# A two-helix minibinder for a phage head-tail connector protein

The target, an Acinetobacter phage gp6-like head-tail connector protein: MPLTVNDVLEKLKFDVDDDTKTYMEFYLEASTEIVQEHVGVKFDPEKKKHQLAIVLLCEYYIKNPAVDKGLQSNGYYLPESVFAILNHDYKPLAI

The 63-residue starting binder: SKKEEKKKEVEELAKEYFHNVFNFTFSFGSFDDDGNKKTIESLLDLAMEAAEEEMEEIEEEDE

Structure prediction before any mutation:
């Protein structure tokens, strides 16, 4: 089952009210697009790894409104920690 | 060998996810004790679920 706004609010332990839902709806959509752009065809909205990345991005945006302005302008970026989670096999060699 | 090896591998992957969750959450200044603690615990639970799911998929497709 894909993440809903309520799921994200519960995982982040935010109060569920109409104003918070409105902000989180925007962040959930934006975060999903960012993860989907990174993962490409492998993206699965029900996959726990992808959901973790989305929830982390939602937390980042709702707690850091200045980053929200970058989202609106085209500042799609993937923080290093979220990237590491999505690409856990990015180091198949012990280098 | 079977269930114990899988359990250890899940724990190792989960530790990697935990590391990234901690680093990320603290890097943007989530210092509040009560709210952040519950949020971190919830995210760590999701990270464990993600690690379990990933290891099951790897075992089924990669020998």
């Amino acid at each position: 089952m894909p993440l809903t706004v309520n799921d994200v609010l519960e995982k982040l332990k935010f109060d569920v009210d109409d104003d918070t839902k409105t902000y989180m709806e925007f962040y959930l959509e934006a975060s999903t697009e960012i993860v989907q752009e990174h993962v490409g065809v492998k993206f699965d909205p029900e996959k726990k790894k992808h959901q973790l990345a989305i929830v982390l991005l939602c937390e980042y945006y709702i707690k850091n409104p200045a980053v929200d302005k970058g989202l609106q302008s085209n500042g799609y970026y993937l923080p290093e920690s979220v990237f590491a989670i999505l690409n856990h096999d990015y180091k198949p060699l012990a280098i | 060998s079977k269930k114990e090896e899988k359990k250890k591998e899940v724990e190792e992957l989960a530790k990697e996810y935990f590391h990234n969750v901690f680093n990320f959450t603290f890097s943007f200044g989530s210092f509040d004790d009560d709210g952040n603690k519950k949020t971190i615990e919830s995210l760590l639970d999701l990270a464990m679920e993600a690690a379990e799911e990933e290891m099951e998929e790897i075992e089924e497709e990669d020998e």

The site is mostly helical. Target Leu12, Leu52, Val55, Leu56, Tyr60 and Ile85 offer nonpolar surface, accompanied by Glu59, His88 and several lysines. Binder helix 1 runs from target His88 toward Tyr60 and Lys63, while helix 2 passes target Leu12 and reaches Lys47, Lys48 and Lys49.

All structures and outcomes here are computed predictions, not measurements. Each round modifies the working design, meaning the best one so far.

## The contact faces of both helices

Round 1 tries E16A/D34E/N36G/T39A. Binder Glu16 touches target His88, Asp34 has no steady partner, and Asn36 and Thr39 hydrogen-bond to target Lys63 and the Leu12 backbone. Predicted affinity seems unchanged, so the starting design stays. Both hydrogen bonds disappear, although Ala39 still rests against target Leu12, which suggests that neither bond is essential.

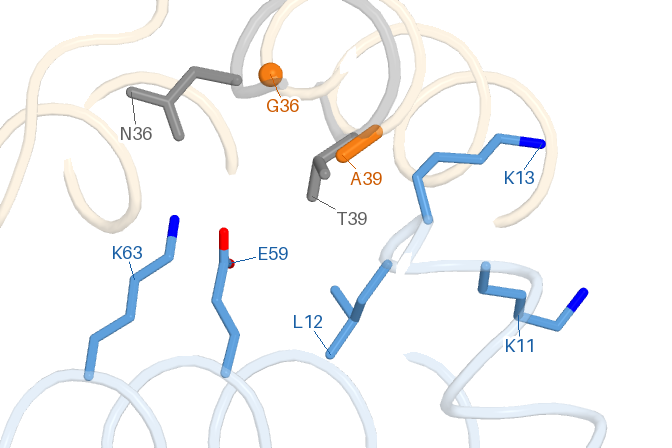
T39A and N36G near target Leu12 and Lys63, with old side chains gray, new ones orange and target residues blue. Only one of the repeated predictions is pictured each time, with dashes for its possible hydrogen bonds; the text follows the consensus of the predictions, so the two can differ.

Round 2 is Y17E/L43R/A47G/E49D. Binder Tyr17 lies against target Lys49 and Ile85, Leu43 against Leu12 and Val55; Ala47 grazes target Leu52, and Glu49 pairs with Lys48. Computationally, the variant binds far less favorably than the working design. No reliable pose emerges, but placing charges on nonpolar surface at positions 17 and 43 is a plausible cost.

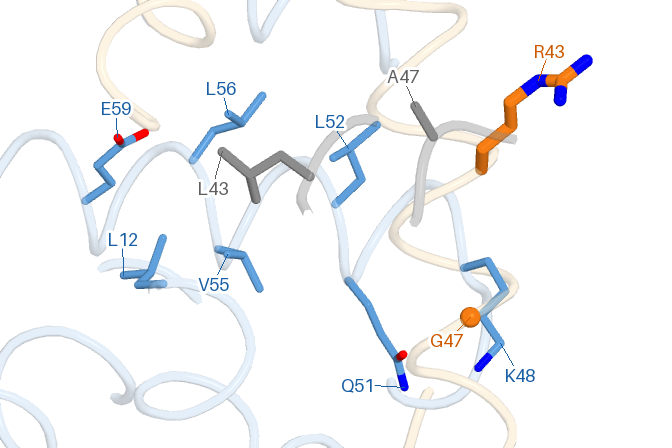
L43R and A47G laid onto the earlier pose, near target Leu12, Leu52 and Val55.

Round 3 brings E16D/F24Y/S30A/A50Q. Binder Phe24 sits among target Leu56, Tyr60, Pro79, Ser81 and Val82. Binder Ala50 meets target Lys48 and Lys49, Glu16 meets His88, and loop residue Ser30 has no steady partner. With these in place, predicted binding is much worse. The complex is too uncertain to interpret, though larger, more polar groups at 24 and 50 may fit poorly.

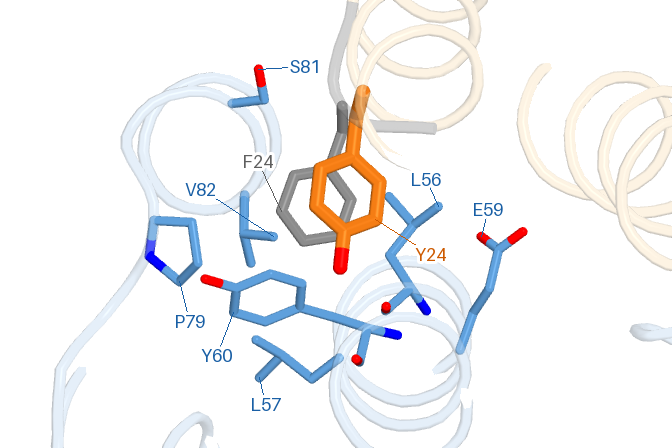
F24Y laid onto the earlier pose, among target Leu56, Tyr60 and Val82.

Round 4 uses T25E/L43W/L46T/E53Y. The old residues contact, respectively, target Glu59, Leu12 and Val55, Lys11 and Leu52, and Lys47 and Lys48. The set is predicted to be strongly affinity-reducing. Without a dependable pose the causes are guesses: binder Glu25 could repel target Glu59, and Trp43 could be too bulky.

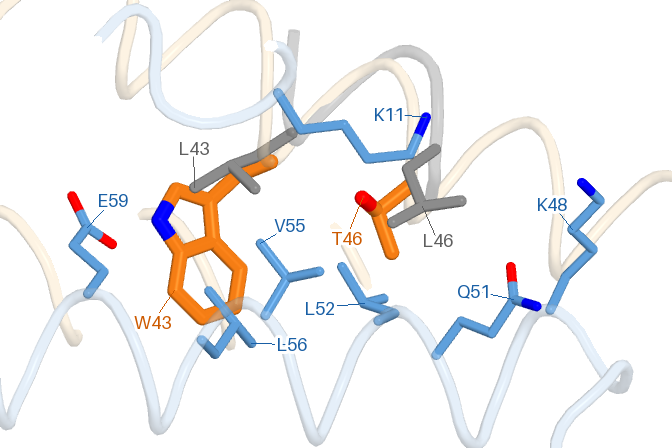
L43W and L46T laid onto the earlier pose, beside target Lys11, Leu52 and Val55.

Round 5 tests L13T/E16F/F28L/A50W. Binder Leu13 and Glu16 touch target His88, Phe28 covers target Glu59, Tyr60, Lys63 and Asn64, and Ala50 faces Lys48 and Lys49. The short version of the prediction: likely worse binding. Binder Leu28 no longer reaches target Asn64, and Glu53 loses its bond to the target Lys48 backbone. The bulky Trp50, a helical turn from Glu53, may disturb that bond.

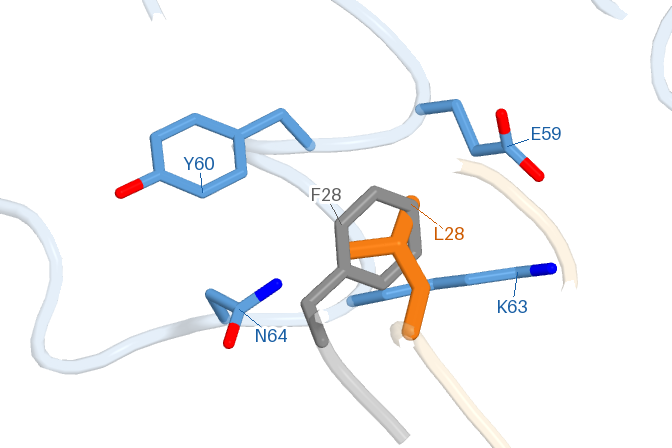
F28L beside target Glu59, Tyr60, Lys63 and Asn64.

Round 6 makes N23T/F24L/T39M/A47Q. Binder Phe24 occupies the target's Leu56 and Tyr60 patch, Thr39 bonds to target Leu12, and Asn23 and Ala47 brush target Ser81 and Leu52. Modelled affinity appears lower than the working design's. Binder Leu24 only skims the surface, while Met39 and Gln47 add packing. Those longer side chains might prop helix 1 away from the target.

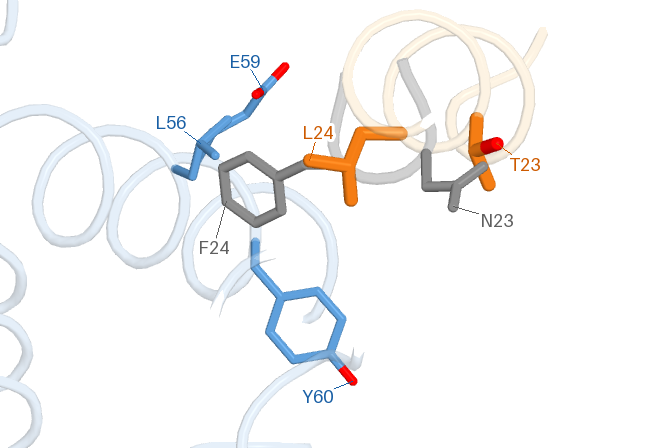
F24L and N23T near target Leu56 and Tyr60, with the old binder laid onto the new pose.

Round 7 is F28L/S42D/L43F/E54Q. Binder Phe28 lies by target Tyr60, Ser42 bonds to the Lys11 backbone, Leu43 touches target Leu12 and Val55, and Glu54 pairs with target Lys47 and Lys49. Computed binding compares unfavorably with the working design's. Binder Asp42 gains a salt bridge to target Lys13 and Phe43 reaches Leu56, but Leu28 covers less and Gln54 trades salt bridges for hydrogen bonds. These mixed changes single out no cause.

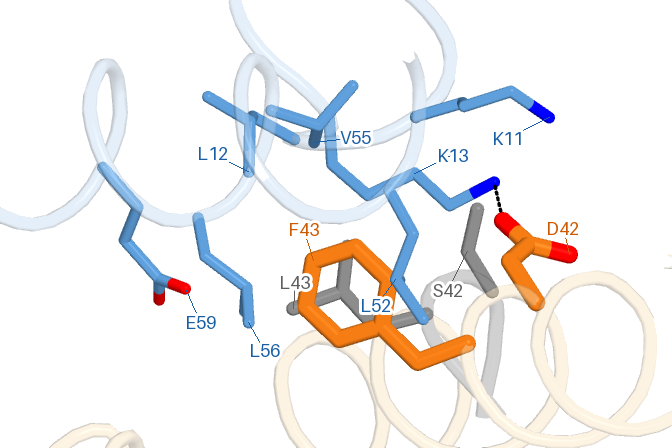
L43F and S42D near target Leu12, Lys13 and Leu56.

Round 8 tries Y17R/E49D/E53S/E57K. Binder Tyr17 rests on target Lys49 and Ile85, and the three glutamates engage target Lys47 or Lys48. With these replacements, the binder is expected to bind far worse. No trustworthy pose results. Removing acids and adding positive charge opposite a run of lysines probably turns attraction into repulsion.

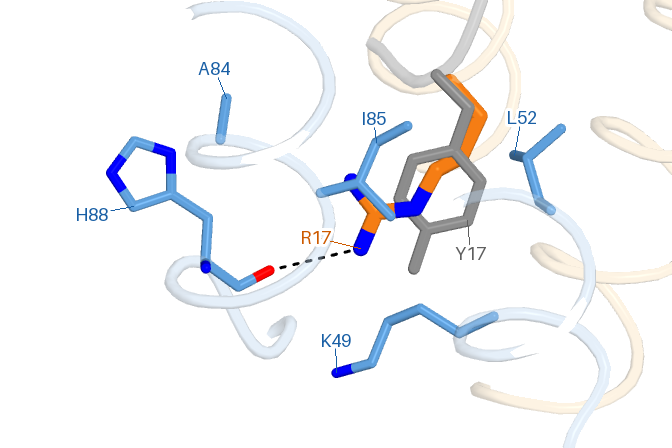
Y17R near target Lys49, Ile85 and His88.

## Helix 1 around target Tyr60 and Ser81

Round 9 introduces N20S/F24Y/N36Q/E49W. Binder Asn20 touches target Ser81 and Ile85, Phe24 reaches Val82, Asn36 bonds to Lys63, and Glu49 pairs with Lys48. In the modelled complex, the change is affinity-reducing. Binder Ser20 bonds to the target Ser81 backbone, but Tyr24 loses Val82 and Trp49 cannot keep the salt bridge. The added hydroxyl at 24 may suit this largely nonpolar patch poorly.

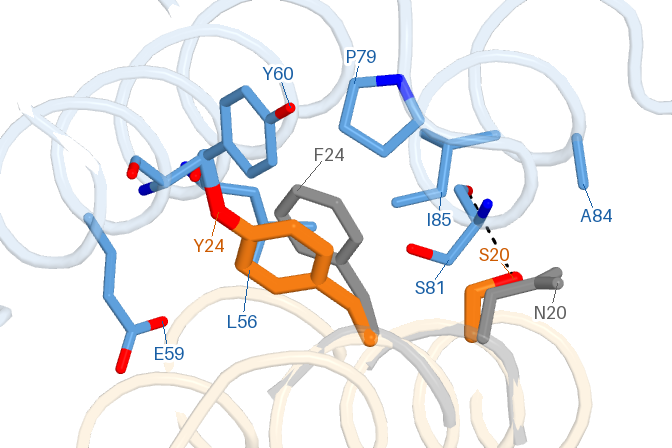
F24Y and N20S beside target Tyr60, Ser81 and Ile85.

Round 10 combines Y17F/N20A/F24L/T39A. Binder Tyr17 and Asn20 share target Ile85, Phe24 sits by target Tyr60, and Thr39 bonds to Leu12. In short, the prediction is likely no change, and the working design stays. Binder Phe17 adds target Leu52 and His88, while Leu24 keeps Leu56, Tyr60 and Pro79. Leucine sits better here than in round 6, so its fit apparently depends on the accompanying replacements.

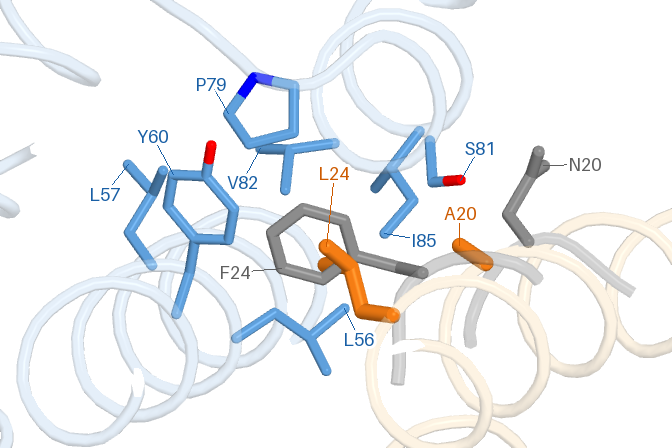
F24L and N20A near target Leu56, Pro79 and Ile85.

## Both helices across target Leu52 and Leu56

Round 11 makes L13I/T25Y/L46F/A50V. Binder Leu13 touches target His88, Thr25 bonds to Glu59, Leu46 meets target Lys11 and Leu52, and Ala50 meets Lys48 and Lys49. Predicted affinity seems higher, and this becomes the working design.

Binder Phe46 adds target Lys48 and Gln51, Val50 adds Leu52, Ile13 moves to target Tyr90, and Tyr25 keeps the Glu59 bond. Binder Tyr17 also gains a hydrogen bond to target His88. Fuller packing over target Leu52 and the lysines' hydrocarbon stems is a reasonable explanation, though no replacement is tested alone.

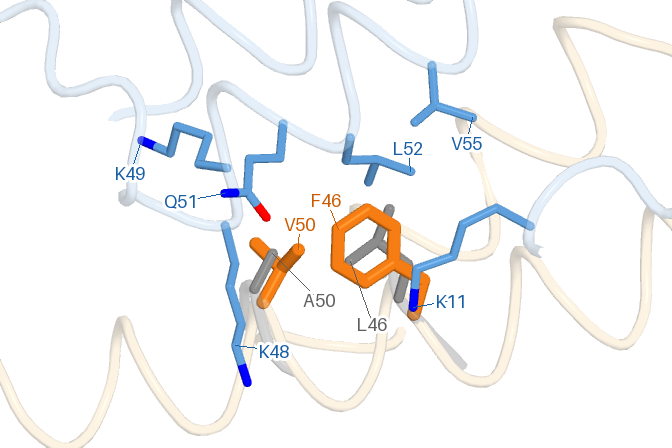
L46F and A50V against target Lys48, Gln51 and Leu52.

Round 12 applies N23H/F46D/A47M/E53A. Binder Phe46 spans target Lys11, Lys48, Gln51 and Leu52, Glu53 bonds to the Lys48 backbone, and Asn23 and Ala47 make only glancing contact. Computationally, it binds less favorably than the new working design. Binder Asp46 pairs with target Lys11 but gives up the ring's packing, and Ala53 loses contact. The new salt bridge apparently cannot repay those losses.

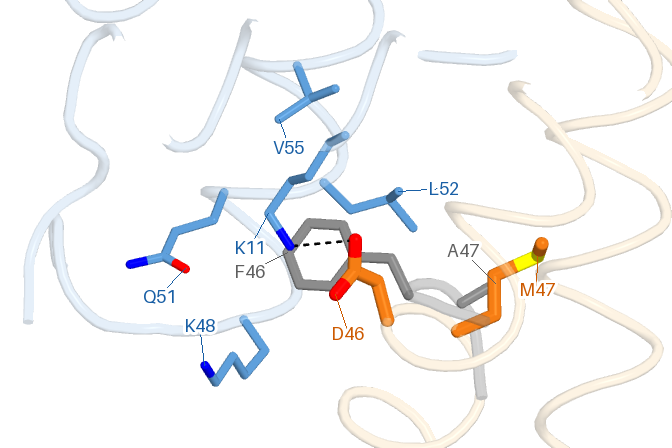
F46D and A47M near target Lys11 and Leu52.

Round 13 tests N23Y/F24I/F28I/F46Y. Binder Asn23 grazes target Ser81, Phe24 and Phe28 share target Tyr60, and Phe46 covers the Leu52 patch. With these in place, binding is predicted to weaken. Binder Tyr23 gains target Tyr60 and Pro79, but Ile24 loses Ser81 and Val82, Ile28 leaves Tyr60, and Tyr46 loses Lys48 and Gln51. Shape seems to matter as well as hydrophobicity.

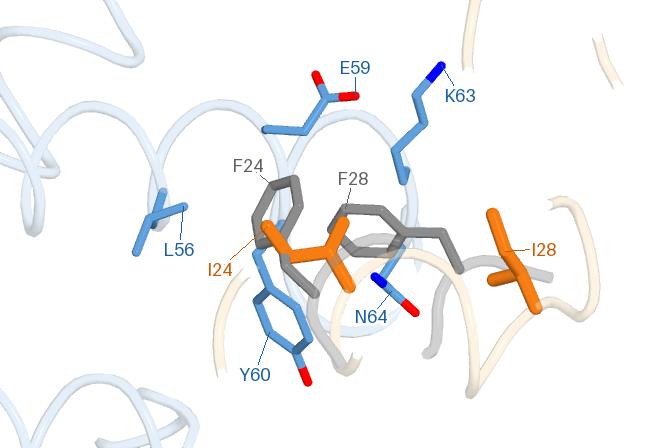
F24I and F28I near target Tyr60 and Lys63, with the old binder laid onto the new pose.

Round 14 is Y17A/L43W/E53Q/E54N. Binder Tyr17 contacts target Lys49, Ile85 and His88, Leu43 touches Leu12, Glu53 bonds to Lys48, and Glu54 only brushes the target. The modelled effect is sharply affinity-reducing, with no credible pose. Losing the ring at 17 and crowding position 43 are both suspects, echoing rounds 2 and 4.

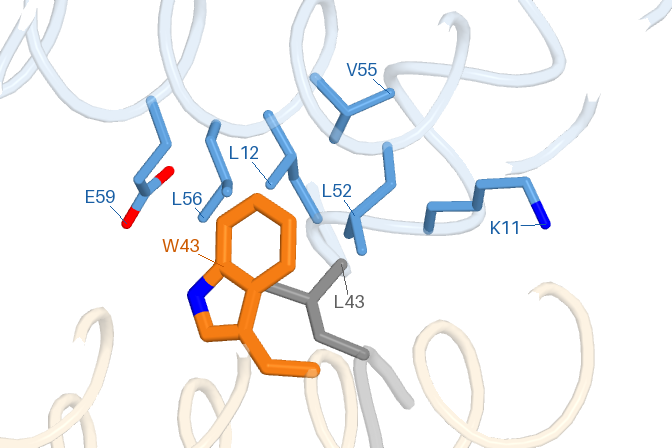
L43W among target Leu12, Val55 and Leu56.

Round 15 brings E16L/F24L/T39D/V50Q. The old residues lie against target His88, the Tyr60 patch, Leu12 and the Leu52 patch, respectively. The prediction in brief: likely much worse binding. There is no reliable pose to inspect, but binder Asp39 and Gln50 would put polar groups against target leucines, where shedding water is costly.

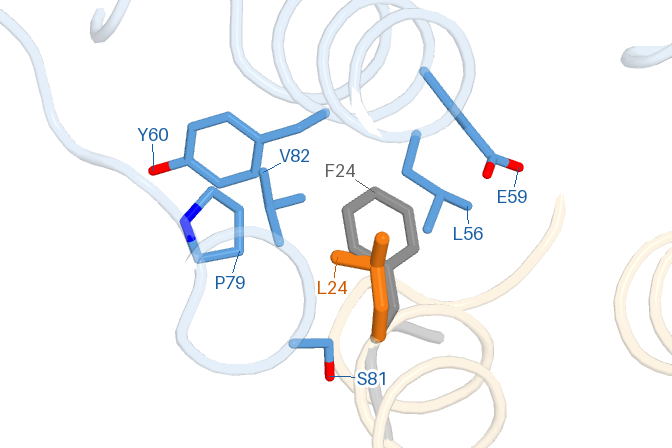
F24L beside target Leu56, Tyr60 and Val82.

Round 16 tries N23R/F24V/Y25N/I58D. Binder Asn23 skims target Ser81, Phe24 fills the Tyr60 patch, Tyr25 bonds to target Glu59, and Ile58 touches Tyr90. Computed affinity appears far lower. The binder shifts, leaving Arg23, Val24 and Asp58 without steady partners, and Tyr17 loses its bond to target His88. Shrinking adjacent aromatics probably removes support for helix 1.

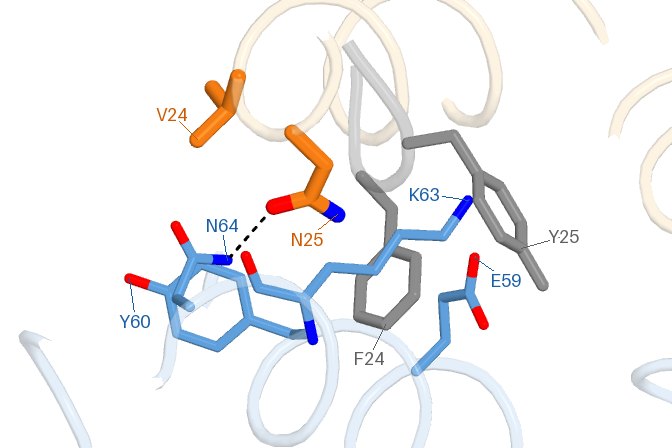
F24V and Y25N near target Glu59 and Lys63, with the old binder laid onto the new pose.

## The edges at target Lys48, Lys63 and Tyr90

Round 17 uses E16K/N36T/E49A/V50I. Binder Glu16 touches target His88, Asn36 bonds to Lys63, Glu49 pairs with Lys48, and Val50 meets target Lys48, Lys49 and Leu52. Computed binding is comparable, so the working design stays. Binder Ile50 keeps valine's partners, and Glu53 forms a salt bridge with target Lys48, perhaps covering for Glu49.

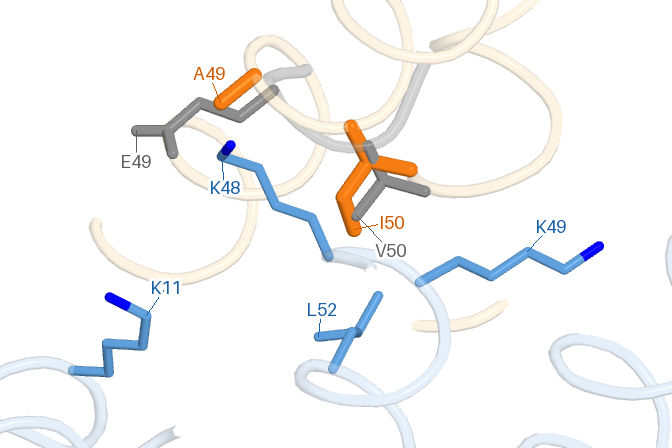
V50I and E49A beside target Lys48, Lys49 and Leu52.

Round 18 makes Y17I/F28D/K38D/V50Y. Binder Tyr17 contacts target Lys49, Ile85 and His88, Phe28 touches Tyr60, Lys38 grazes target Lys13, and Val50 sits by Leu52. With this set in place, the binder is expected to bind worse. Binder Ile17 touches only target Tyr90, which Tyr50 also reaches, and Asp28 bonds to target Glu80 and Ser81. The new polar contacts seemingly fail to replace the aromatic packing.

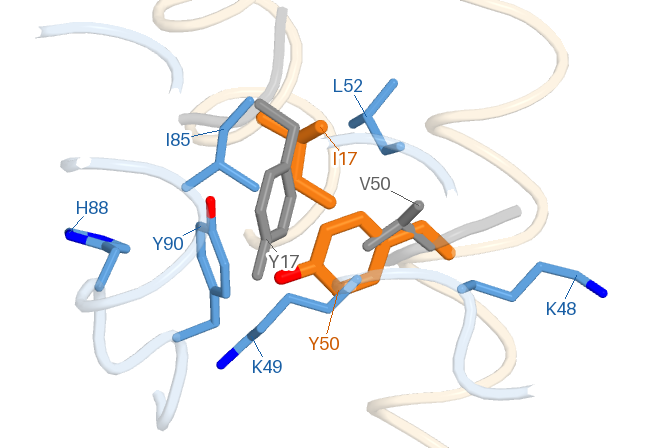
V50Y and Y17I near target Leu52, His88 and Tyr90.

Round 19 is E12S/F28L/S30E/D62L. Binder Phe28 touches target Tyr60, while Glu12, Ser30 and Asp62 have no steady partners. The short version of the prediction: likely better binding, and the replacements are kept. Binder Leu28 contacts target Tyr60 and Lys63, Glu30 brushes Lys63, and Glu9 gains a hydrogen bond to target Tyr90. An acid near that lysine may help, but the contacts explain little, and F28L also appears in two losing sets.

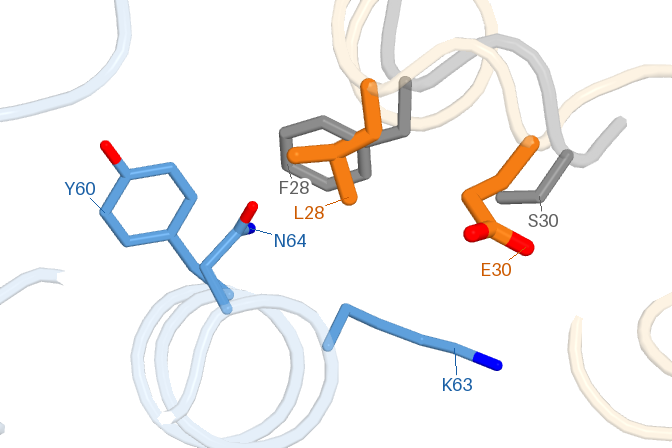
F28L and S30E near target Tyr60, Lys63 and Asn64.

## The whole interface

The best design overall carries L13I/T25Y/L46F/A50V and E12S/F28L/S30E/D62L: SKKEEKKKEVESIAKEYFHNVFNFYFSLGEFDDDGNKKTIESLLDFAMEVAEEEMEEIEEELE

It is predicted to bind better than the start, with moderate confidence in the modelled interface.

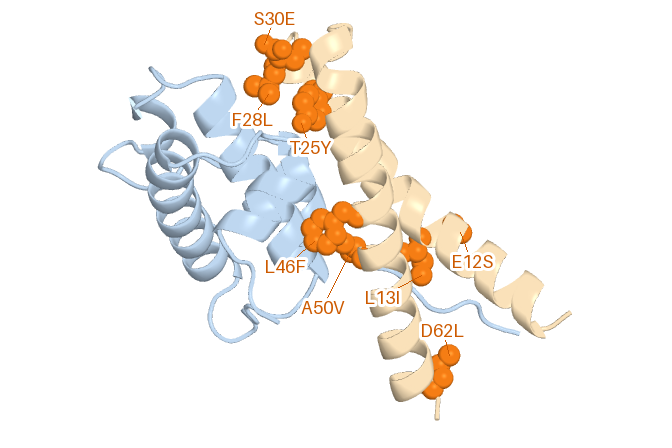
The final complex, target pale blue and binder pale orange, with side chains that differ from the start as orange spheres.

Because replacements always come in groups, preferences at single positions are inferences. On binder helix 1, the predictions favor an aromatic ring at 17 against target Lys49, Ile85 and His88, and phenylalanine at 24 against target Leu56, Tyr60 and Val82. Leucine at 24 is tolerated in only one setting. Position 25 suits a hydrogen-bond donor for target Glu59, and 28 suits leucine or phenylalanine beside target Tyr60.

On helix 2, they favor leucine at 43 against target Leu12, with phenylalanine at 46 and valine or isoleucine at 50 over target Leu52. Acids such as binder Glu53 and Glu57 complement the target lysines, while the hydrogen bonds from binder positions 36 and 39 look dispensable.

The predictions disfavor charges at binder positions 17, 43 and 46, aromatics at 43, glutamine or aromatics at 50, and stripping the acids that face target Lys47 and Lys48.